Designing a nanobody against a DUF7035 domain-containing protein

A site made of strands and their adjoining loops poses a mixed chemical problem. On the DUF7035 domain-containing protein of Shewanella ulleungensis, the site considered here sets aromatic and aliphatic side chains among charges, hydroxyl groups and backbone amides. A binder has to cover the nonpolar surface while replacing the hydrogen bonds that polar groups give up when water is displaced. All structures and outcomes below come from prediction, and none has been measured.

Target sequence: MLKLFNYLLLLFCISFDSIADDLTPPVLEGFEITTKNVDVSESSQQVTVLLTITDESSVQPPNVVAKSVLNDSSTGFGVVRLISGDNINGTWEVKLTVPKGATAGEWRVSLFPLTDIAGNSTSFGPGVQFDNSFFVGSNSSDLD

Starting binder, a nanobody (VHH) of 112 residues: EVQLVESGGGLVQAGGSLRLSCVASGITISNDMLAWYRQPPGNERDWVATIFGTMTAYADSVKGRFTVSRDNAKNTLYLQMNSLEPEDTATYYCWDNLYQIWGQGTLVTVSS

The predicted pose of the binder on its target:
Amino acid sequence: MLKLFNYLLLLFCISFDSIADDLTPPVLEGFEITTKNVDVSESSQQVTVLLTITDESSVQPPNVVAKSVLNDSSTGFGVVRLISGDNINGTWEVKLTVPKGATAGEWRVSLFPLTDIAGNSTSFGPGVQFDNSFFVGSNSSDLD
Amino acid sequence: EVQLVESGGGLVQAGGSLRLSCVASGITISNDMLAWYRQPPGNERDWVATIFGTMTAYADSVKGRFTVSRDNAKNTLYLQMNSLEPEDTATYYCWDNLYQIWGQGTLVTVSS
């Protein structure tokens, strides 16, 4: 019953085995905030995050944002580009813009779950420890 | 004093639906990256769904069956669970990425 149907499934599973080799979610191999301090008193400033990501198929560009721990002040989603390697093994640069006059103090980077083109996803929950903080300086008169 | 409190768990038959709630107090969760995790009996805590702004992402095992949402006015995160299966049996936890805090969990049991 299944053997002839199973042969068609094996042909589609050879195609799906190439896709099924993509059943592993992307892996974050490295995470670094290269800009640990910025001063936005006179202008907006960029914070650069580097992500090294591997995947068996192809990871989609990462979505990264940062927020003040004090309020709703945020960068919005960063501008992403691949700076070395490829979508299977590569280093991604994300530039986050901290607005002029933004809330001073500690800000934290959040990484939305990574997704590959096969639909596999990786999330970064509490069991993952990485240095996700940077600090924003602003005019002393803007400090509460 | 900062708390996330889950509710809405219970016993449901396979094919059924539940809606979980996670109410925040001591913080405002409206623009935080928020997630649901679940811990099946005797297993590790697994990611279920994440919401940030209008973006959502789901674990493969729940795609098309579960929907994460939030109500900023009620400071509440939701998980709508449809077409429940016995493997969905777990304690469900909400999590706030910014503050790195968990709720205490709500148990969902799906009987066949």

Residues are numbered sequentially along each chain, without an antibody numbering scheme. Edits are always in the binder, whose variable loops are called CDR1, CDR2 and CDR3. Each trial modifies the best design so far, initially the starting sequence, which has no dependable modelled position on the target.

Trial 1. Y99D: predicted binding deteriorates relative to the starting design. A large aromatic side chain in CDR3 gives way to a short, negatively charged one. Neither version docks reliably, so the decline cannot be traced to a contact.

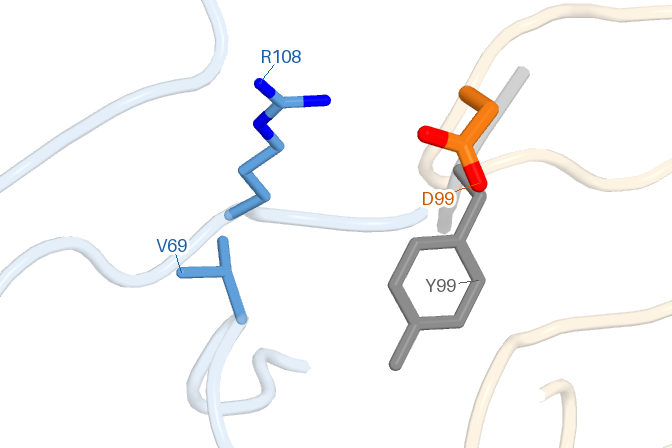
Y99D beside target V69 and R108, with the old side chain gray, the new one orange and target residues blue, as in all the close-ups. The close-ups each come from a single predicted structure, whose polar contacts are dashed; the text goes by what most predictions agree on, which may be fewer bonds.

Trial 2. In simulations of the complex, the N31I+T50Y+T56V variant is predicted to bind less favorably than the starting design. Small polar residues in CDR1 and CDR2 become more hydrophobic, and position 50 grows considerably. The added nonpolar surface does not produce a settled binding mode.

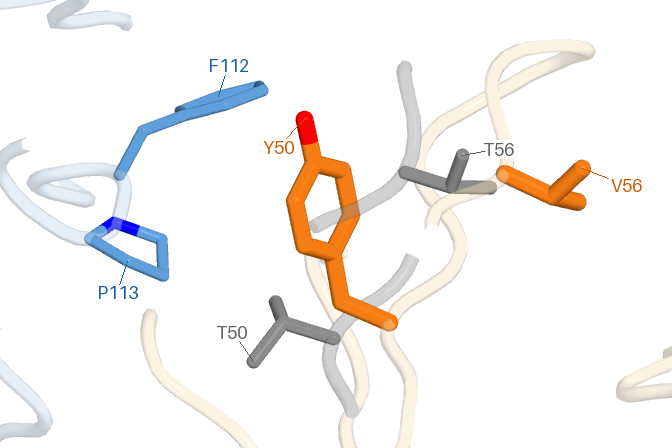
T50Y and T56V with target F112 and P113.

Trial 3. Against the target, F52I is predicted to perform worse than the starting design. This CDR2 position stays hydrophobic but exchanges a flat ring for a branched chain. The ring may be useful, although the placement of both versions is too uncertain to show how.

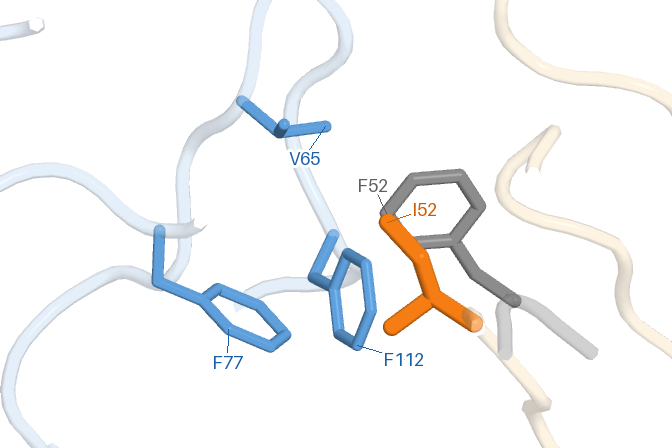
F52I with target V65, F77 and F112.

Trial 4. T50I+I51V: computed binding falls below that of the starting design. The edits remove a hydroxyl group and shorten the neighboring side chain in CDR2. The complex remains poorly defined and offers no structural explanation.

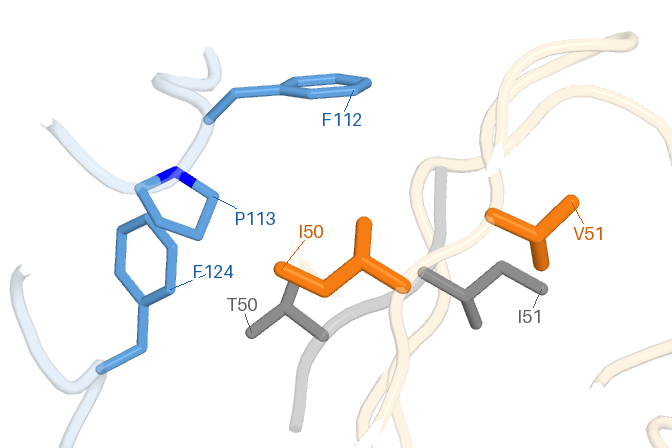
T50I and I51V with target F112, P113 and F124.

Trial 5. When modelled with the target, S30D+M55V+Y58Q is expected to bind less well than the starting design. CDR1 gains a negative charge, while CDR2 loses a flexible hydrophobic chain and an aromatic ring. Without a trustworthy pose, their effects cannot be told apart.

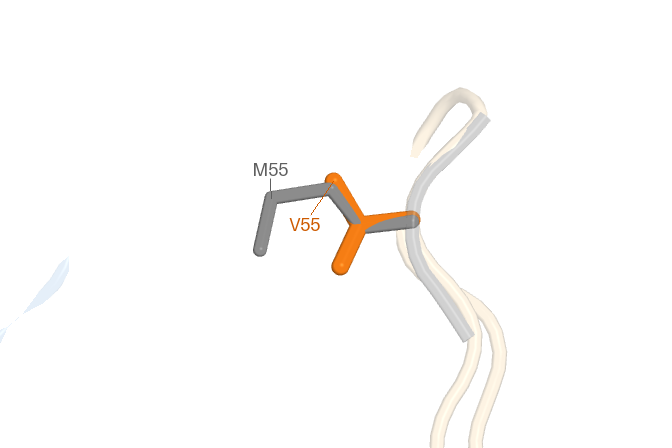
M55V, with the old binder laid onto the new pose and no target residue near enough to draw.

Trial 6. The F52I+W95I variant is expected to fare worse than the starting design. Isoleucine replaces aromatic residues in both CDR2 and CDR3, and docking is still uncertain. Since F52I is unfavorable alone, this says little about W95.

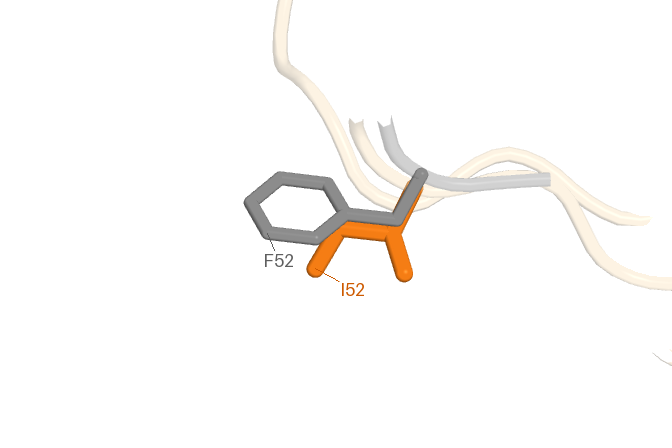
F52I, with the old binder superposed on the new pose and no target residue within drawing range.

Trial 7. S30L+N97R+Y99N: modelled binding weakens relative to the starting design. CDR1 acquires a hydrophobic side chain, and CDR3 gains a long cation and loses a ring. No credible interface emerges to account for the result.

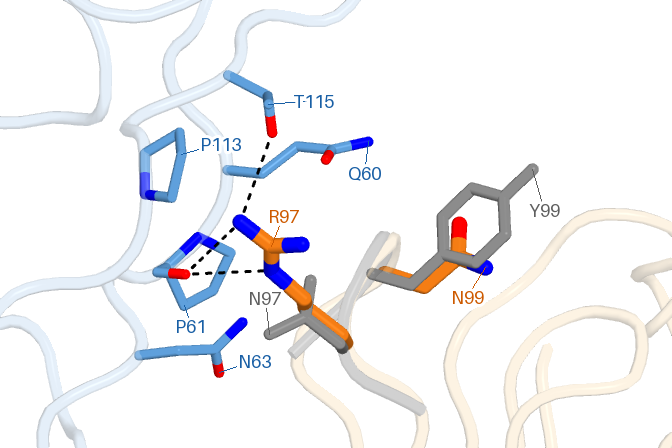
N97R and Y99N near target Q60, P61, N63, P113 and T115, with the old binder laid onto the new pose.

Trial 8. In the computed complex, F52L+Y58N is predicted to bind less favorably than the starting design. Both edits remove rings from CDR2, and the binder still has no assured placement. Leucine at 52 thus offers no rescue in this combination. The starting sequence remains the best design so far.

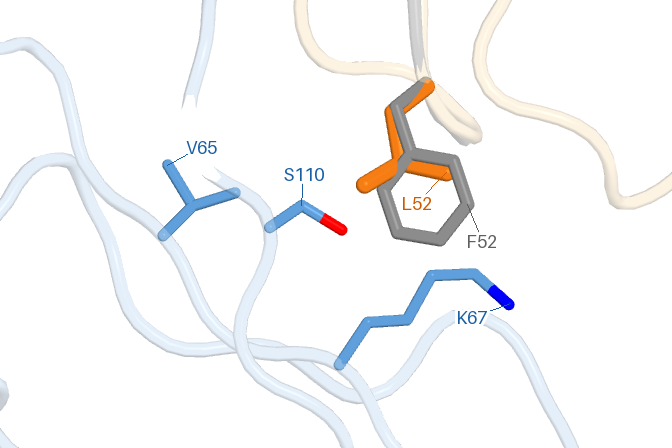
F52L near target V65, K67 and S110, with the old binder superposed on the new pose.

Trial 9. Against the target, D32N+F52W+A57K is predicted to perform far better than the starting design, and all three edits are carried forward. The binder now adopts a well-defined pose. In CDR2, W52 lies against target V65, F77 and F112, a hydrophobic patch that plausibly suits the broad indole ring better than the smaller residues tried there. In CDR1, the neutral amide of N32 accepts a hydrogen bond from target K67. K57, in CDR2, only grazes target N63 and F112. The tryptophan is an attractive explanation, but no variant separates its contribution from the others.

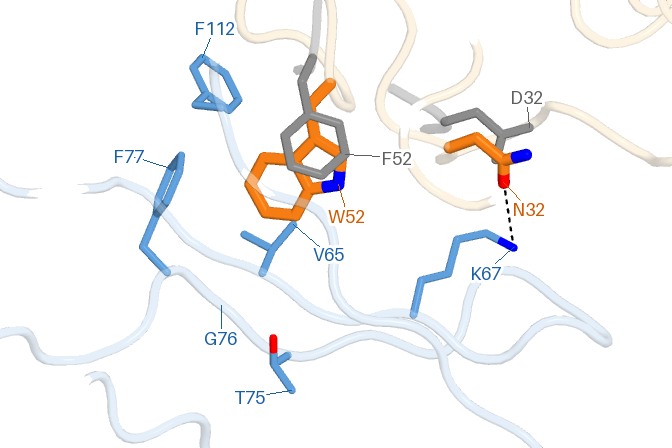
F52W and D32N with target V65, K67, T75, G76, F77 and F112.

Trial 10. M33Y+Y99Q: predicted binding deteriorates sharply from the best design so far, and the defined pose is lost. Before the edits, M33 in CDR1 rests on target S110, L111 and F112, and Y99 in CDR3 covers target V69 and R108. A rigid ring may fit poorly where methionine can flex, and glutamine offers less surface to valine and the arginine chain. Either change could be responsible.

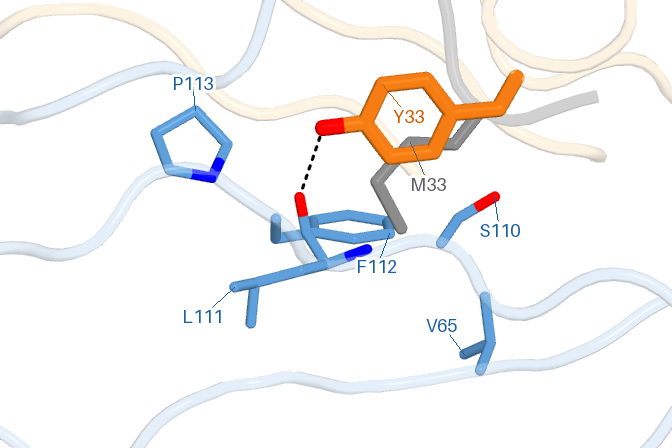
M33Y with target V65, S110, L111, F112 and P113.

Trial 11. In simulations, N31R+N97L is predicted to bind far less favorably than the best design so far and no longer docks convincingly. N31 in CDR1 originally touches target K67 and D72 and hydrogen bonds to the D72 backbone. N97 in CDR3 sits against target S110 and hydrogen bonds to the backbone of L111. Leucine cannot make such a side-chain bond, and arginine brings extra length and positive charge near K67. Both are possible causes.

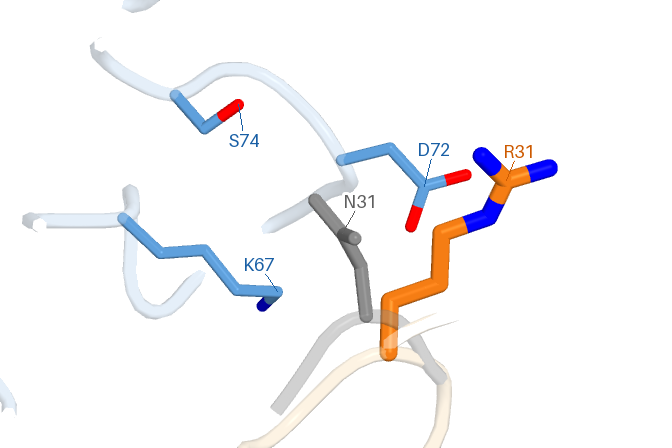
N31R with target K67, D72 and S74.

Trial 12. The S30R+L98F variant is predicted to perform worse than the best design so far. In CDR1, the hydrogen bond from S30 to target D72 becomes a salt bridge from R30. In CDR3, F98 keeps the leucine's contacts with target K67 and R108 and its backbone hydrogen bond to N132, and also reaches V69. Binder W47 gains contact with target S123, but binder N31 loses its bond to the D72 backbone. These contacts do not clearly explain the decline; an added salt bridge evidently does not guarantee a better design.

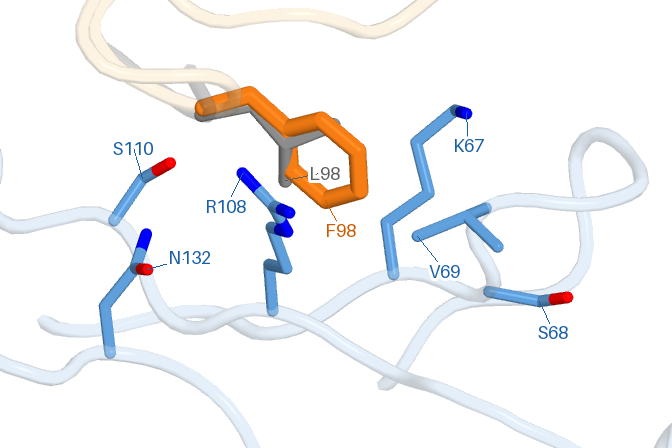
L98F with target K67, S68, V69, R108, S110 and N132.

Trial 13. M33Y: computed binding drops steeply from the best design so far. Methionine contacts target S110, L111 and F112, whereas tyrosine shifts to F112 and P113. Binder N31 loses its contact with target K67 and its bond to the D72 backbone, and binder T50 leaves target P113, although binder N97 gains a hydrogen bond to S110. The ring seems too bulky to lie against the strand. This edit suffices for a large predicted loss, which leaves the cost of Y99Q in trial 10 unknown.

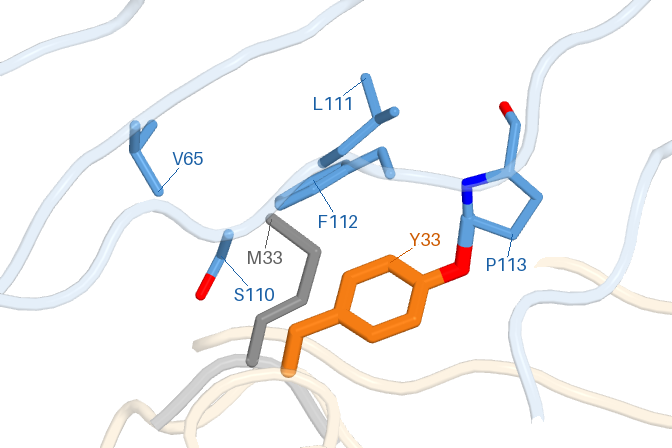
M33Y as a single edit, with target V65, S110, L111, F112 and P113.

Trial 14. In the modelled complex, S30G+M33L is expected to bind more favorably than the best design so far, and both edits are kept. L33 retains contact with target S110 and F112, though not L111. G30 gives up the serine's hydrogen bond and only brushes target D72, while binder N31 now bonds to D72 through its own backbone. The N31 and T50 contacts lost in trial 13 disappear here too, so their loss alone is unlikely to explain that result. Leucine may fit the strand better than tyrosine, and glycine may let CDR1 adjust, but the gain belongs to the pair.

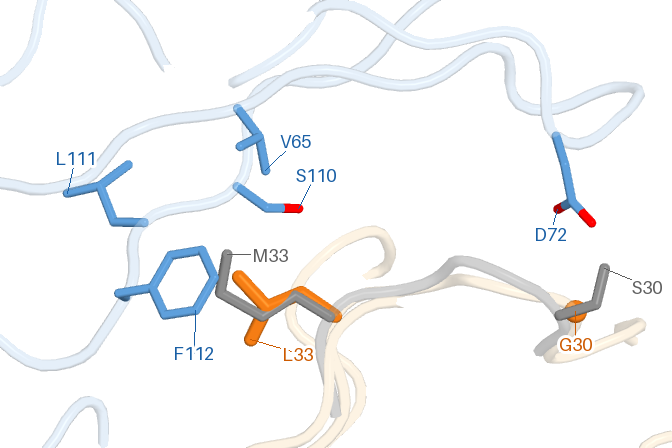
M33L and S30G with target V65, D72, S110, L111 and F112.

Trial 15. Against the target, N97E is expected to perform far worse than the best design so far. Glutamate still touches target S110 and hydrogen bonds to it, but the asparagine's bond to the L111 backbone is gone. Elsewhere, binder R45 parts from target P126, binder Y99 parts from target R108, and the backbone of binder L98 loses its bond to target N132. A longer, charged side chain probably fits badly against the strand and displaces CDR3.

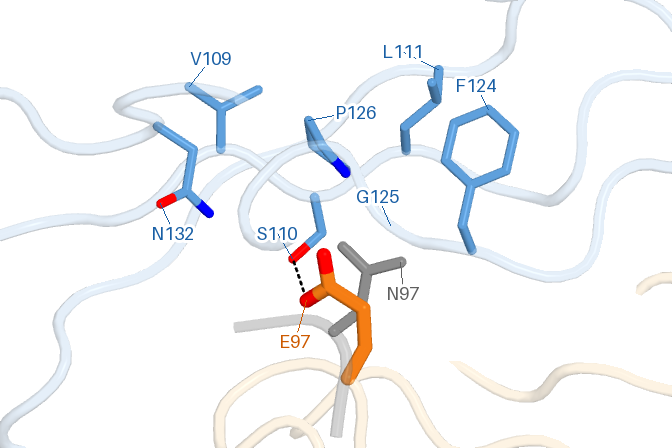
N97E with target V109, S110, L111, F124, G125, P126 and N132.

Trial 16. G30Y+T50P: predicted binding deteriorates greatly from the best design so far, leaving no reliable pose. G30 had only skimmed target D72, and T50 in CDR2 had rested against target F112. Tyrosine adds bulk to CDR1, while proline removes a backbone hydrogen-bond donor and restricts the chain. Either could distort the binding surface.

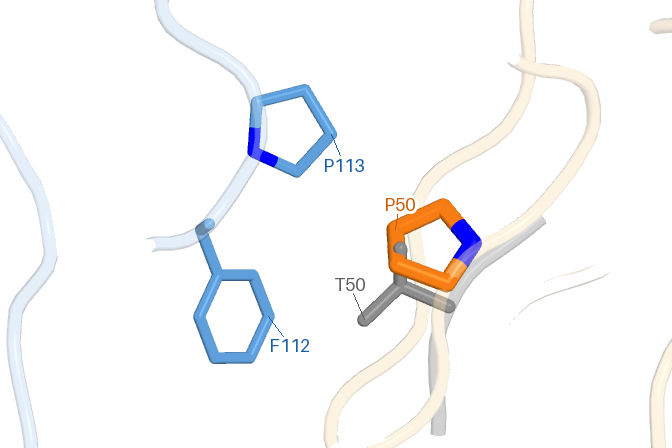
T50P with target F112 and P113.

Trial 17. In simulations, N97G is predicted to bind more favorably than the best design so far, and the edit is kept. The asparagine's contact with target S110 and its bond to the L111 backbone are replaced by a hydrogen bond from the glycine backbone to S110. Binder W102 loses contact with target F124. Removing the side chain probably lets CDR3 settle against the strand. Limited room would also fit the poor predictions for glutamate, leucine and arginine here, although the latter two came with other edits.

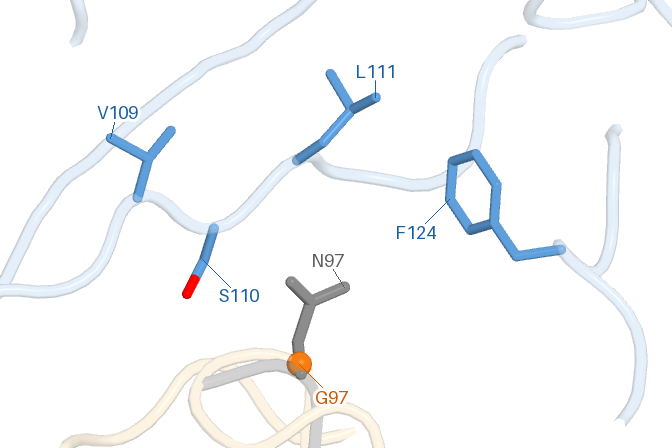
N97G with target V109, S110, L111 and F124.

The best design overall is that of trial 17, which carries S30G+D32N+M33L+F52W+A57K+N97G. It has a confidently modelled interface and is predicted to bind far better than the starting design.

Final sequence: EVQLVESGGGLVQAGGSLRLSCVASGITIGNNLLAWYRQPPGNERDWVATIWGTMTKYADSVKGRFTVSRDNAKNTLYLQMNSLEPEDTATYYCWDGLYQIWGQGTLVTVSS

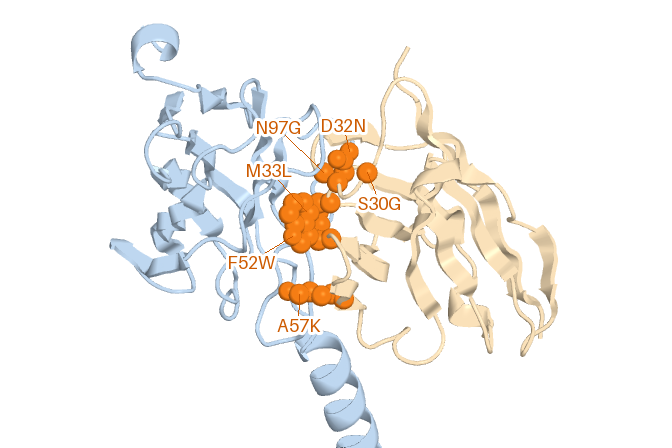
The whole final complex, with the target pale blue, the binder pale orange and the side chains that differ from the start as orange spheres.

The predictions favor a binder that surrounds target F112 with nonpolar surface. In the final model, binder L33, T50, W52 and M55 all meet this ring, and W52 also reaches target V65 and S74. The favored combination has a large aromatic residue at 52 and a moderately sized aliphatic one at 33. Beside this cluster, neutral amide residues at 31 and 32 engage target D72 and K67, the former through its backbone, with glycine accommodated at 30.

In CDR3, the predictions favor glycine at 97, the only gain isolated to a single edit. The backbones of binder G97 and L98 hydrogen bond to target S110, and binder L98 and Q100 both bond to target N132, with Q100 also engaging Q129 and F130. L98 and Y99 lie over target R108, and W95 meets target F124. The framework extends the interface, with binder Y37, R45, W47 and W102 touching the target loop residues P113, S121, S123, G125 and P126, though no trial tests these binder positions.

The clearest things to avoid, according to the predictions, are tyrosine at 33 and glutamate at 97. Smaller aliphatic residues at 52 and aspartate at 99 are also disfavored, though only in designs without a defined pose, and the evidence against bulk at 30 or proline at 50 comes from combined edits. Overall, the models favor broad hydrophobic cover over V65 and F112, together with compact residues that let the binder's backbone approach the strand around S110.